A site that mixes hydrocarbon with charge poses two chemical problems at once: a binder has to cover the greasy side chains, yet leave the charged ones with partners or access to water. The target here, a DUF3343 domain-containing protein from Treponema pedis, offers such a site across neighbouring helices and strands. All structures and binding effects below are computed estimates that only experiments could confirm.

Target: MNTEVFAIFSFSSSHYAIAAEIAVKGKEEARLIPLPPEISAGCGLVLRVKEDAVKNTAELLNGAEIPYEEIYKLTVENKKRIAEKYDLL

Starting minibinder, 94 residues: GKAYNFRGLVPAKKLKEVKKKAAKFEKELEKAVKKKDSKGIIKILKKMLKEFPLAGPYNYIDVEEEEGPSQLSFNIVPFGKDASAIIVNIYIDN

The two are predicted to dock like this:
């Protein structure tokens, strides 16, 4: 029985998404995934990290001057996904 | 379950050749995912490392323990004006 909680960083372009994975991988468990349909009907790549890594990931991206748009919380429970907007403040 | 990930950078001017090869590999991966053939998946990803005209340091395969439904995501997206990235995520449910 697993409930896993992730944070999802969205980006305005694939360039920023890829740059973000490069900057964060090795420092946090981070992976580019397709934009979950639960978040938006749009398309693109987003950076998924564990929920407890959200703050450090944001700091790493800001330090590398990689702009991101939104952060979402993605909860995975019994193979179902629930997404909601996530405020760092 | 397991996640199998591939990352590769290719020159943008080679993109037509890359897309043709990618379509072939994607079909092979789809079959291996349906059969939950972990050894076959790794073998195909290793072929991709050899056969794509990869450039730069963003080229690797990794495997992690992960829970989730079985699926294949195969994307080729721009990375700047001179390159594209091949980004493959594969999940196998037990």
């Amino acid at each position: 029985m697993n409930t896993e909680v992730f944070a999802i960083f969205s980006f305005s372009s694939s360039h920023y998404a890829i740059a973000a994975e490069i900057a964060v991988k090795g420092k946090e468990e981070a992976r580019l995934i397709p934009l979950p349909p639960e978040i938006s009907a749009g398309c693109g790549l987003v950076l998924r990290v564990k929920e407890d890594a959200v703050k450090n990931t944001a700091e790493l991206l800001n330090g590398a001057e990689i702009p991101y748009e939104e952060i979402y919380k993605l909860t995975v429970e019994n193979k179902k996904r629930i997404a909601e907007k996530y405020d760092l403040l | 379950g397991k996640a199998y990930n591939f990352r590769g950078l290719v020159p943008a001017k080679k993109l037509k050749e890359v897309k043709k090869k990618a379509a072939k590999f994607e079909k092979e991966l789809e079959k291996a995912v349906k059969k939950k053939d972990s050894k076959g998946i790794i073998k195909i990803l290793k072929k991709m490392l050899k056969e794509f005209p990869l450039a730069g340091p963003y080229n690797y395969i990794d495997v992690e323990e992960e829970e989730g439904p079985s699926q294949l995501s195969f994307n080729i997206v721009p990375f700047g004006k001179d390159a594209s990235a091949i980004i493959v995520n594969i999940y196998i449910d037990n």

The binder begins with its strands and loops against the target. Its Y58, F79, A85 and I87 gather around target I18, while R7, D62, E64 and E66 form salt bridges. Each mutant is compared with the parent, meaning the best design so far, and edits always refer to binder residues.

## Mutant 1: I87→Y

Carrying I87→Y, the binder is predicted to interact with the target far more weakly than the parent does. I87, on strand 4, rests against target I18. The tyrosine mutant has no reliable bound model, so we can only infer that a bulky, polar-tipped ring fits this hydrophobic spot poorly.

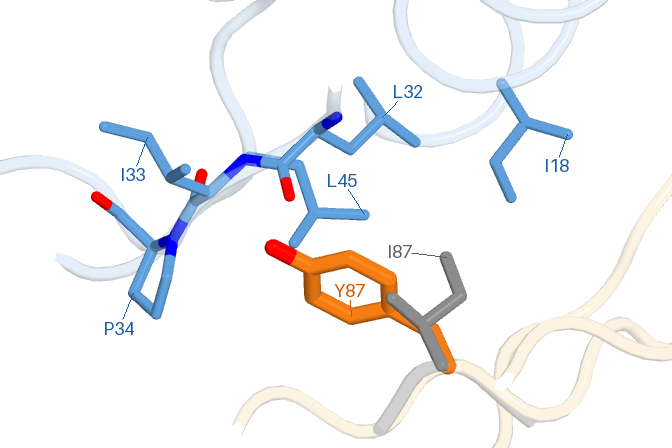
I87→Y near target I18, L32, P34 and L45, with the old side chain gray, the new one orange and target residues blue. Only one of the repeated predictions is pictured each time, with dashes for its possible hydrogen bonds; a bond that most other predictions lack is treated as absent in the text.

## Mutant 2: R7→S

Relative to the parent, R7→S seems to disfavor complex formation in the prediction. From strand 1, R7 forms a salt bridge with target E21 and a hydrogen bond to the backbone of target L32. Serine, short and neutral, only grazes E21. Contacts gained elsewhere apparently cannot replace those two links.

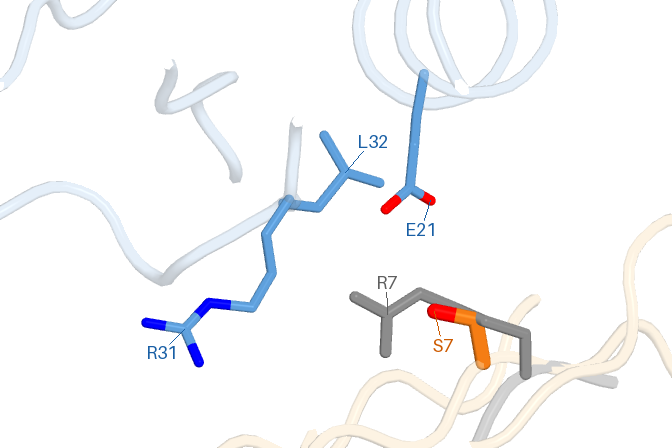
R7→S with target E21, R31 and L32.

## Mutant 3: R7→E

It would seem that R7→E leaves predicted affinity lower. No dependable complex emerges, but the chemistry suggests a reason: glutamate brings negative charge toward target E21 and cannot donate arginine's hydrogen bond to the L32 backbone.

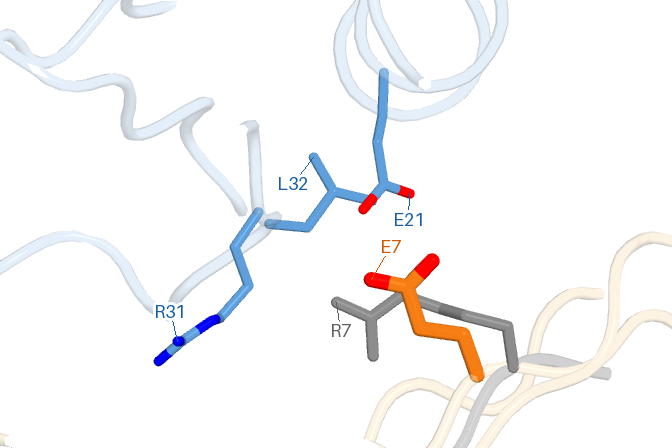
R7→E with target E21, R31 and L32.

## Mutant 4: Y60→D/F79→H

The way I see it, Y60→D/F79→H is a loss for predicted binding. In the parent, Y60 on strand 2 lies against target K25, and the loop residue F79 covers target H15 and I18. Both replacements are smaller and more polar, which may cost nonpolar contact. The mutant's placement is uncertain, and neither edit can be blamed alone.

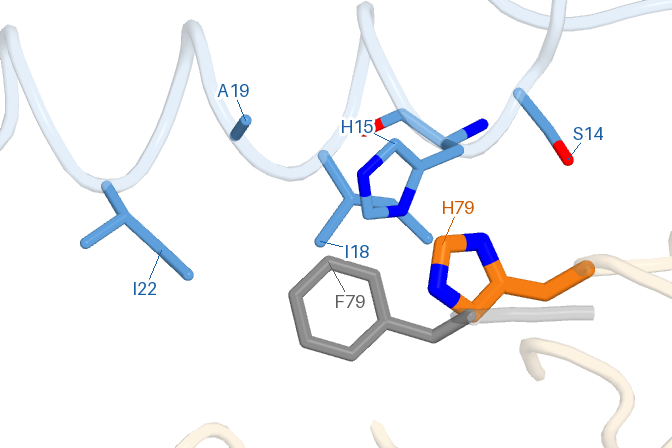
F79→H with target S14, H15, I18, A19 and I22.

## Mutant 5: D93→P

Here D93→P is examined. Predicted binding is essentially unaffected by it. D93, in the binder's tail, forms a salt bridge with target K79, whereas proline simply leans against that lysine. The bridge seems dispensable, as exposed ion pairs often are. The starting design remains the parent.

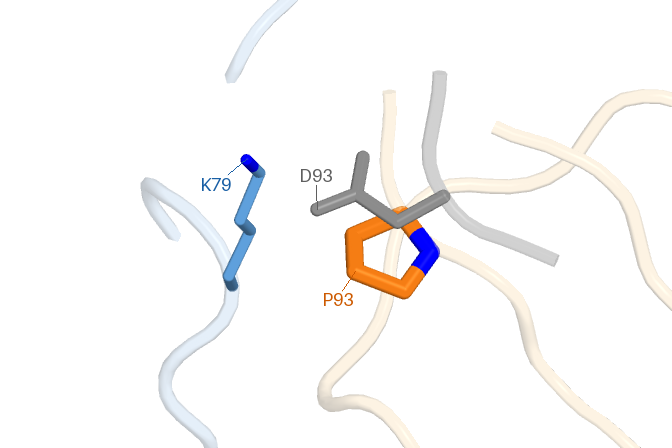
D93→P beside target K79.

## Mutant 6: E64→Y/G68→E

Carrying E64→Y/G68→E, the binder forms a stronger predicted interaction than the parent. On strand 2, E64 gives up its salt bridge with target R31, and the tyrosine lies against that arginine instead, a pairing that suits an aromatic ring. Binder D62 takes over from E64 and E66 as the charged partner of R31. In the loop, G68 has no lasting contact, but E68 reaches target R81. The credit cannot be divided, and both edits enter the parent.

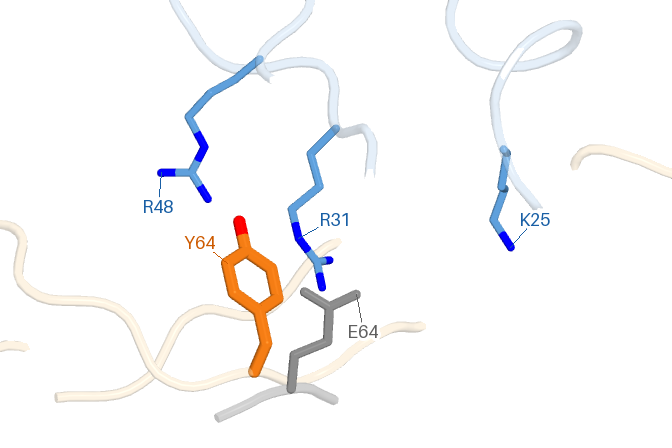
E64→Y with target K25, R31 and R48.

## Mutant 7: F79→W

Relative to the new parent, F79→W seems to strongly disfavor the modelled complex. Tryptophan touches the same target residues as phenylalanine now does: H15, I18, A19 and I22. However, neighbouring binder G80 loses its backbone hydrogen bond to H15. The larger ring may be pushing the loop out of position.

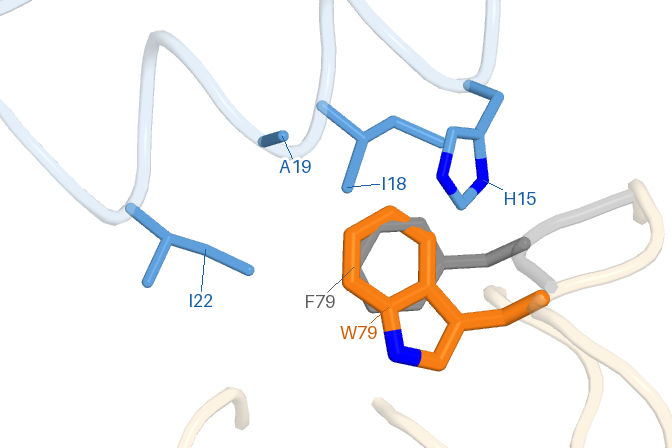
F79→W against target H15, I18, A19 and I22.

## Mutant 8: F79→Y

It would seem that F79→Y leaves computed affinity higher. Tyrosine still covers target H15, I18 and A19, although the I22 contact drops out in this model. No new hydrogen bond appears, so the contacts do not explain the gain. Perhaps a single ring keeps the fit while its hydroxyl suits the surrounding water. Y79 is carried forward.

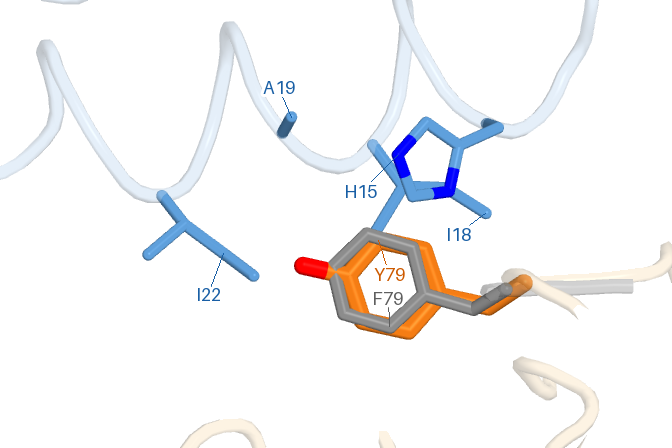
F79→Y against target H15, I18, A19 and I22.

## Mutant 9: G8→A/V77→P

The way I see it, G8→A/V77→P is a gain for predicted binding. Position 8, on strand 1, has no sustained target contact with either residue. In the loop, V77 touches target S14 and L45, while P77 touches S14 and I18. Both edits restrict the backbone and could help hold the binding shape, though neither is tested alone. Both join the parent.

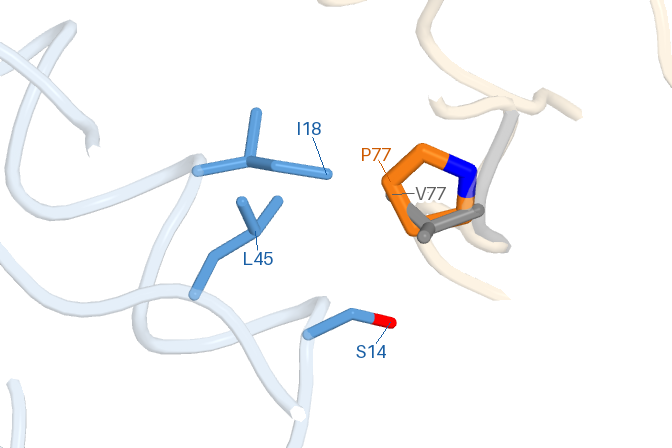
V77→P with target S14, I18 and L45.

## Mutant 10: A3→Y

Here A3→Y is examined. Predicted binding is greatly diminished by it. Neither residue at this strand 1 position engages the target. Elsewhere, binder N5 loses its hydrogen bond to target R31, while new salt bridges appear. These shifts hardly explain so large a loss; the ring may disturb the binder's own structure.

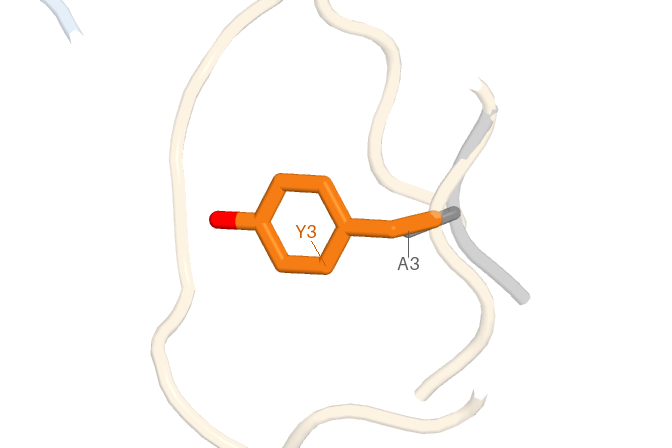
A3→Y, with no target residue close enough to be drawn.

## Mutant 11: R7→K/A85→M

Carrying R7→K/A85→M, the binder is expected to hold the target much more weakly than the parent does. Lysine keeps the salt bridge with target E21 but loses the hydrogen bond to the L32 backbone. On strand 4, methionine touches target I18 as alanine does, while binder Y58 loses its close fit against I18 and E21. The loss of arginine's branched tip, crowding by methionine, or both could be responsible.

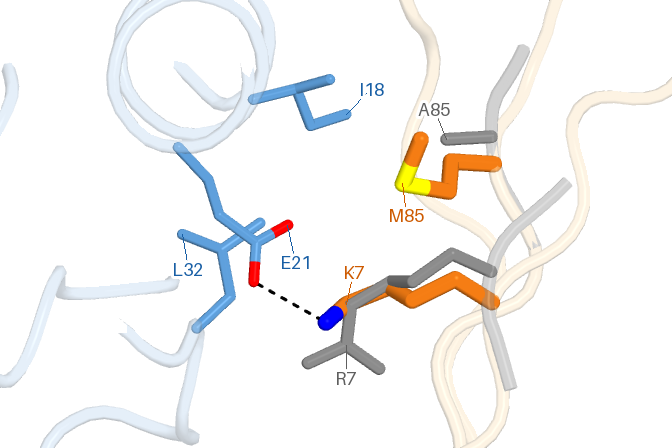
R7→K/A85→M with target I18, E21 and L32.

## Mutant 12: Y79→F/S84→Y

Relative to the parent, Y79→F/S84→Y seems to disfavor binding in the model. Y79 reaches target I22 in the current parent, but phenylalanine keeps only H15, I18 and A19, and binder P77 slips off I18. Position 84, on strand 4, stays clear of the target. The result agrees with mutant 8's preference for tyrosine, although S84→Y may contribute.

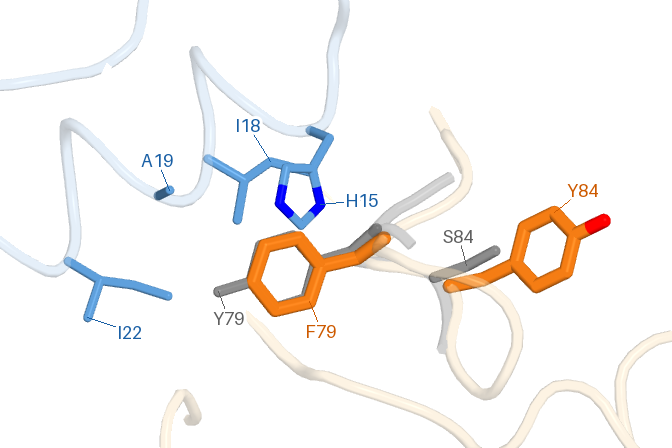
Y79→F/S84→Y with target H15, I18, A19 and I22.

## Mutant 13: N5→I/F25→Y

It would seem that N5→I/F25→Y leaves predicted affinity about where it was. On strand 1, isoleucine replaces a hydrogen bond to target R31 with nonpolar contact. That arginine also loses binder D62 but gains E66 and Y91 as partners, which may compensate. Binder position 25, in helix 1, remains outside the interface. Neither edit is kept.

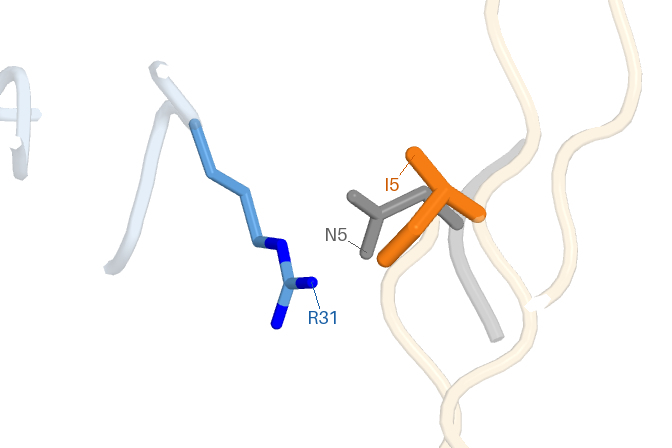
N5→I beside target R31.

## Mutant 14: E66→Q/A85→L

The way I see it, E66→Q/A85→L is a large loss for predicted binding. E66, on strand 2, pairs with target R48, and glutamine removes the charge for that bridge. Leucine adds bulk where A85 meets target I18, echoing mutant 11. With no trustworthy bound model, either explanation is conjecture.

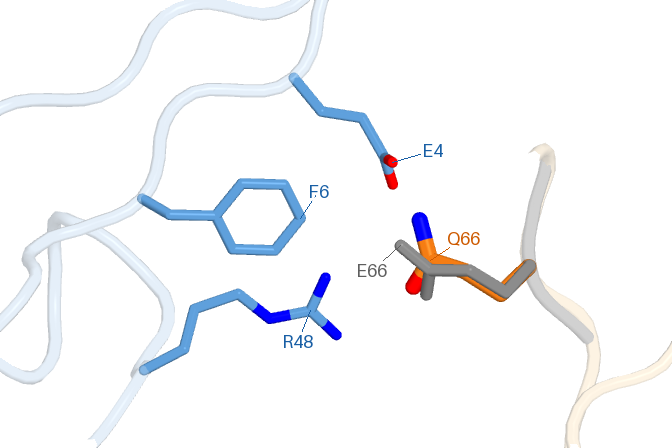
E66→Q laid onto the parent's pose, with target E4, F6 and R48.

## Mutant 15: Y60→H/E66→R

Here Y60→H/E66→R is examined. Predicted binding is sharply diminished by it. The parent's Y60 hydrogen-bonds to target E21 and lies along K25, and histidine may be too short to do both. Arginine at 66 would face the like charge of target R48. The complex cannot be placed with confidence, and the two effects cannot be separated.

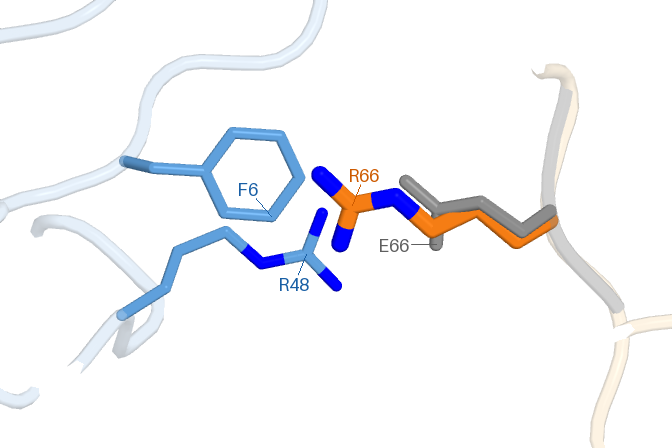
E66→R laid onto the parent's pose, with target F6 and R48.

## Mutant 16: D62→E/Y64→L

Carrying D62→E/Y64→L, the binder forms a far weaker predicted interaction than the parent. On strand 2, D62 bridges target K25 and R31, but the longer glutamate keeps only K25. Leucine scarcely reaches R31, which Y64 lies against. The arginine thus loses both a charged and an aromatic partner, a plausible cause of the drop.

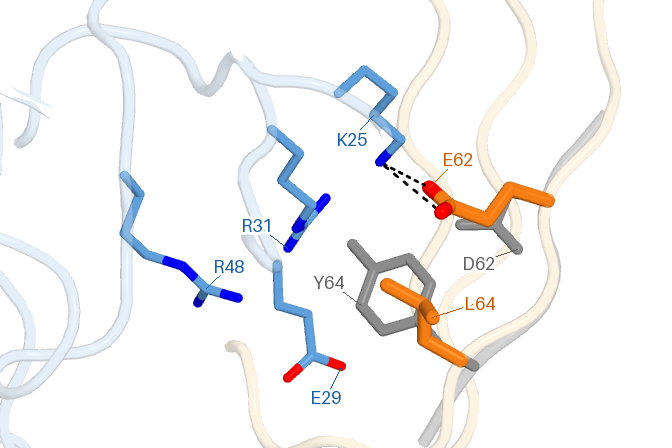
D62→E/Y64→L with target K25, E29, R31 and R48.

## What the target wants

The best design overall is mutant 9, which carries G8→A/E64→Y/G68→E/V77→P/F79→Y. Its predicted binding is far better than that of the starting design, and its interface is modelled with confidence.

Final sequence: GKAYNFRALVPAKKLKEVKKKAAKFEKELEKAVKKKDSKGIIKILKKMLKEFPLAGPYNYIDVYEEEEPSQLSFNIPPYGKDASAIIVNIYIDN

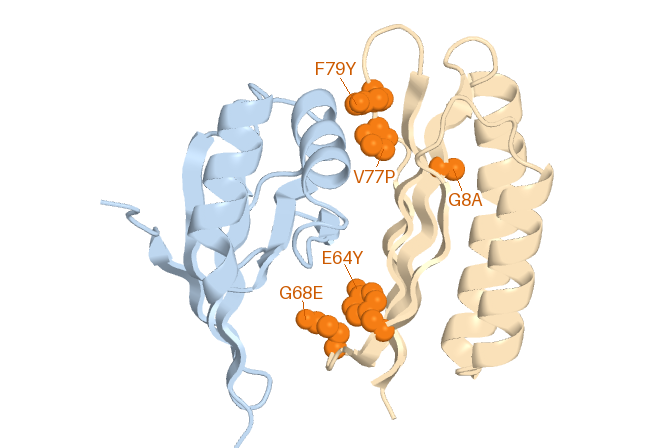
The final complex, with the target pale blue, the binder pale orange and side chains that differ from the start as orange spheres.

The predictions favor a closely fitted cover over target I18, supplied by binder Y58, P77, Y79, A85 and I87. At 79, tyrosine does better than phenylalanine, and tryptophan much worse. Extra bulk is best avoided at 87 and probably at 85, although the latter is only changed in paired edits.

Around that patch, they favor arginine at binder position 7, linking target E21 to the L32 backbone, with Y60 as a second partner for E21. The target's positive residues are best met by acids: binder D62 for K25 and R31, E66 for R48 and E68 for R81, with the Y64 ring against R31. The support for these acids and for both rings comes from paired edits. Binder P78, G80 and N89 complete the modelled interface with hydrogen bonds involving backbone atoms.

Positions 5 and 93 appear tolerant of the replacements tried. The predictions warn against facing a target charge with a like charge, stripping R31 of its partners, and assuming that a position without target contacts, such as 3, has room for a large ring.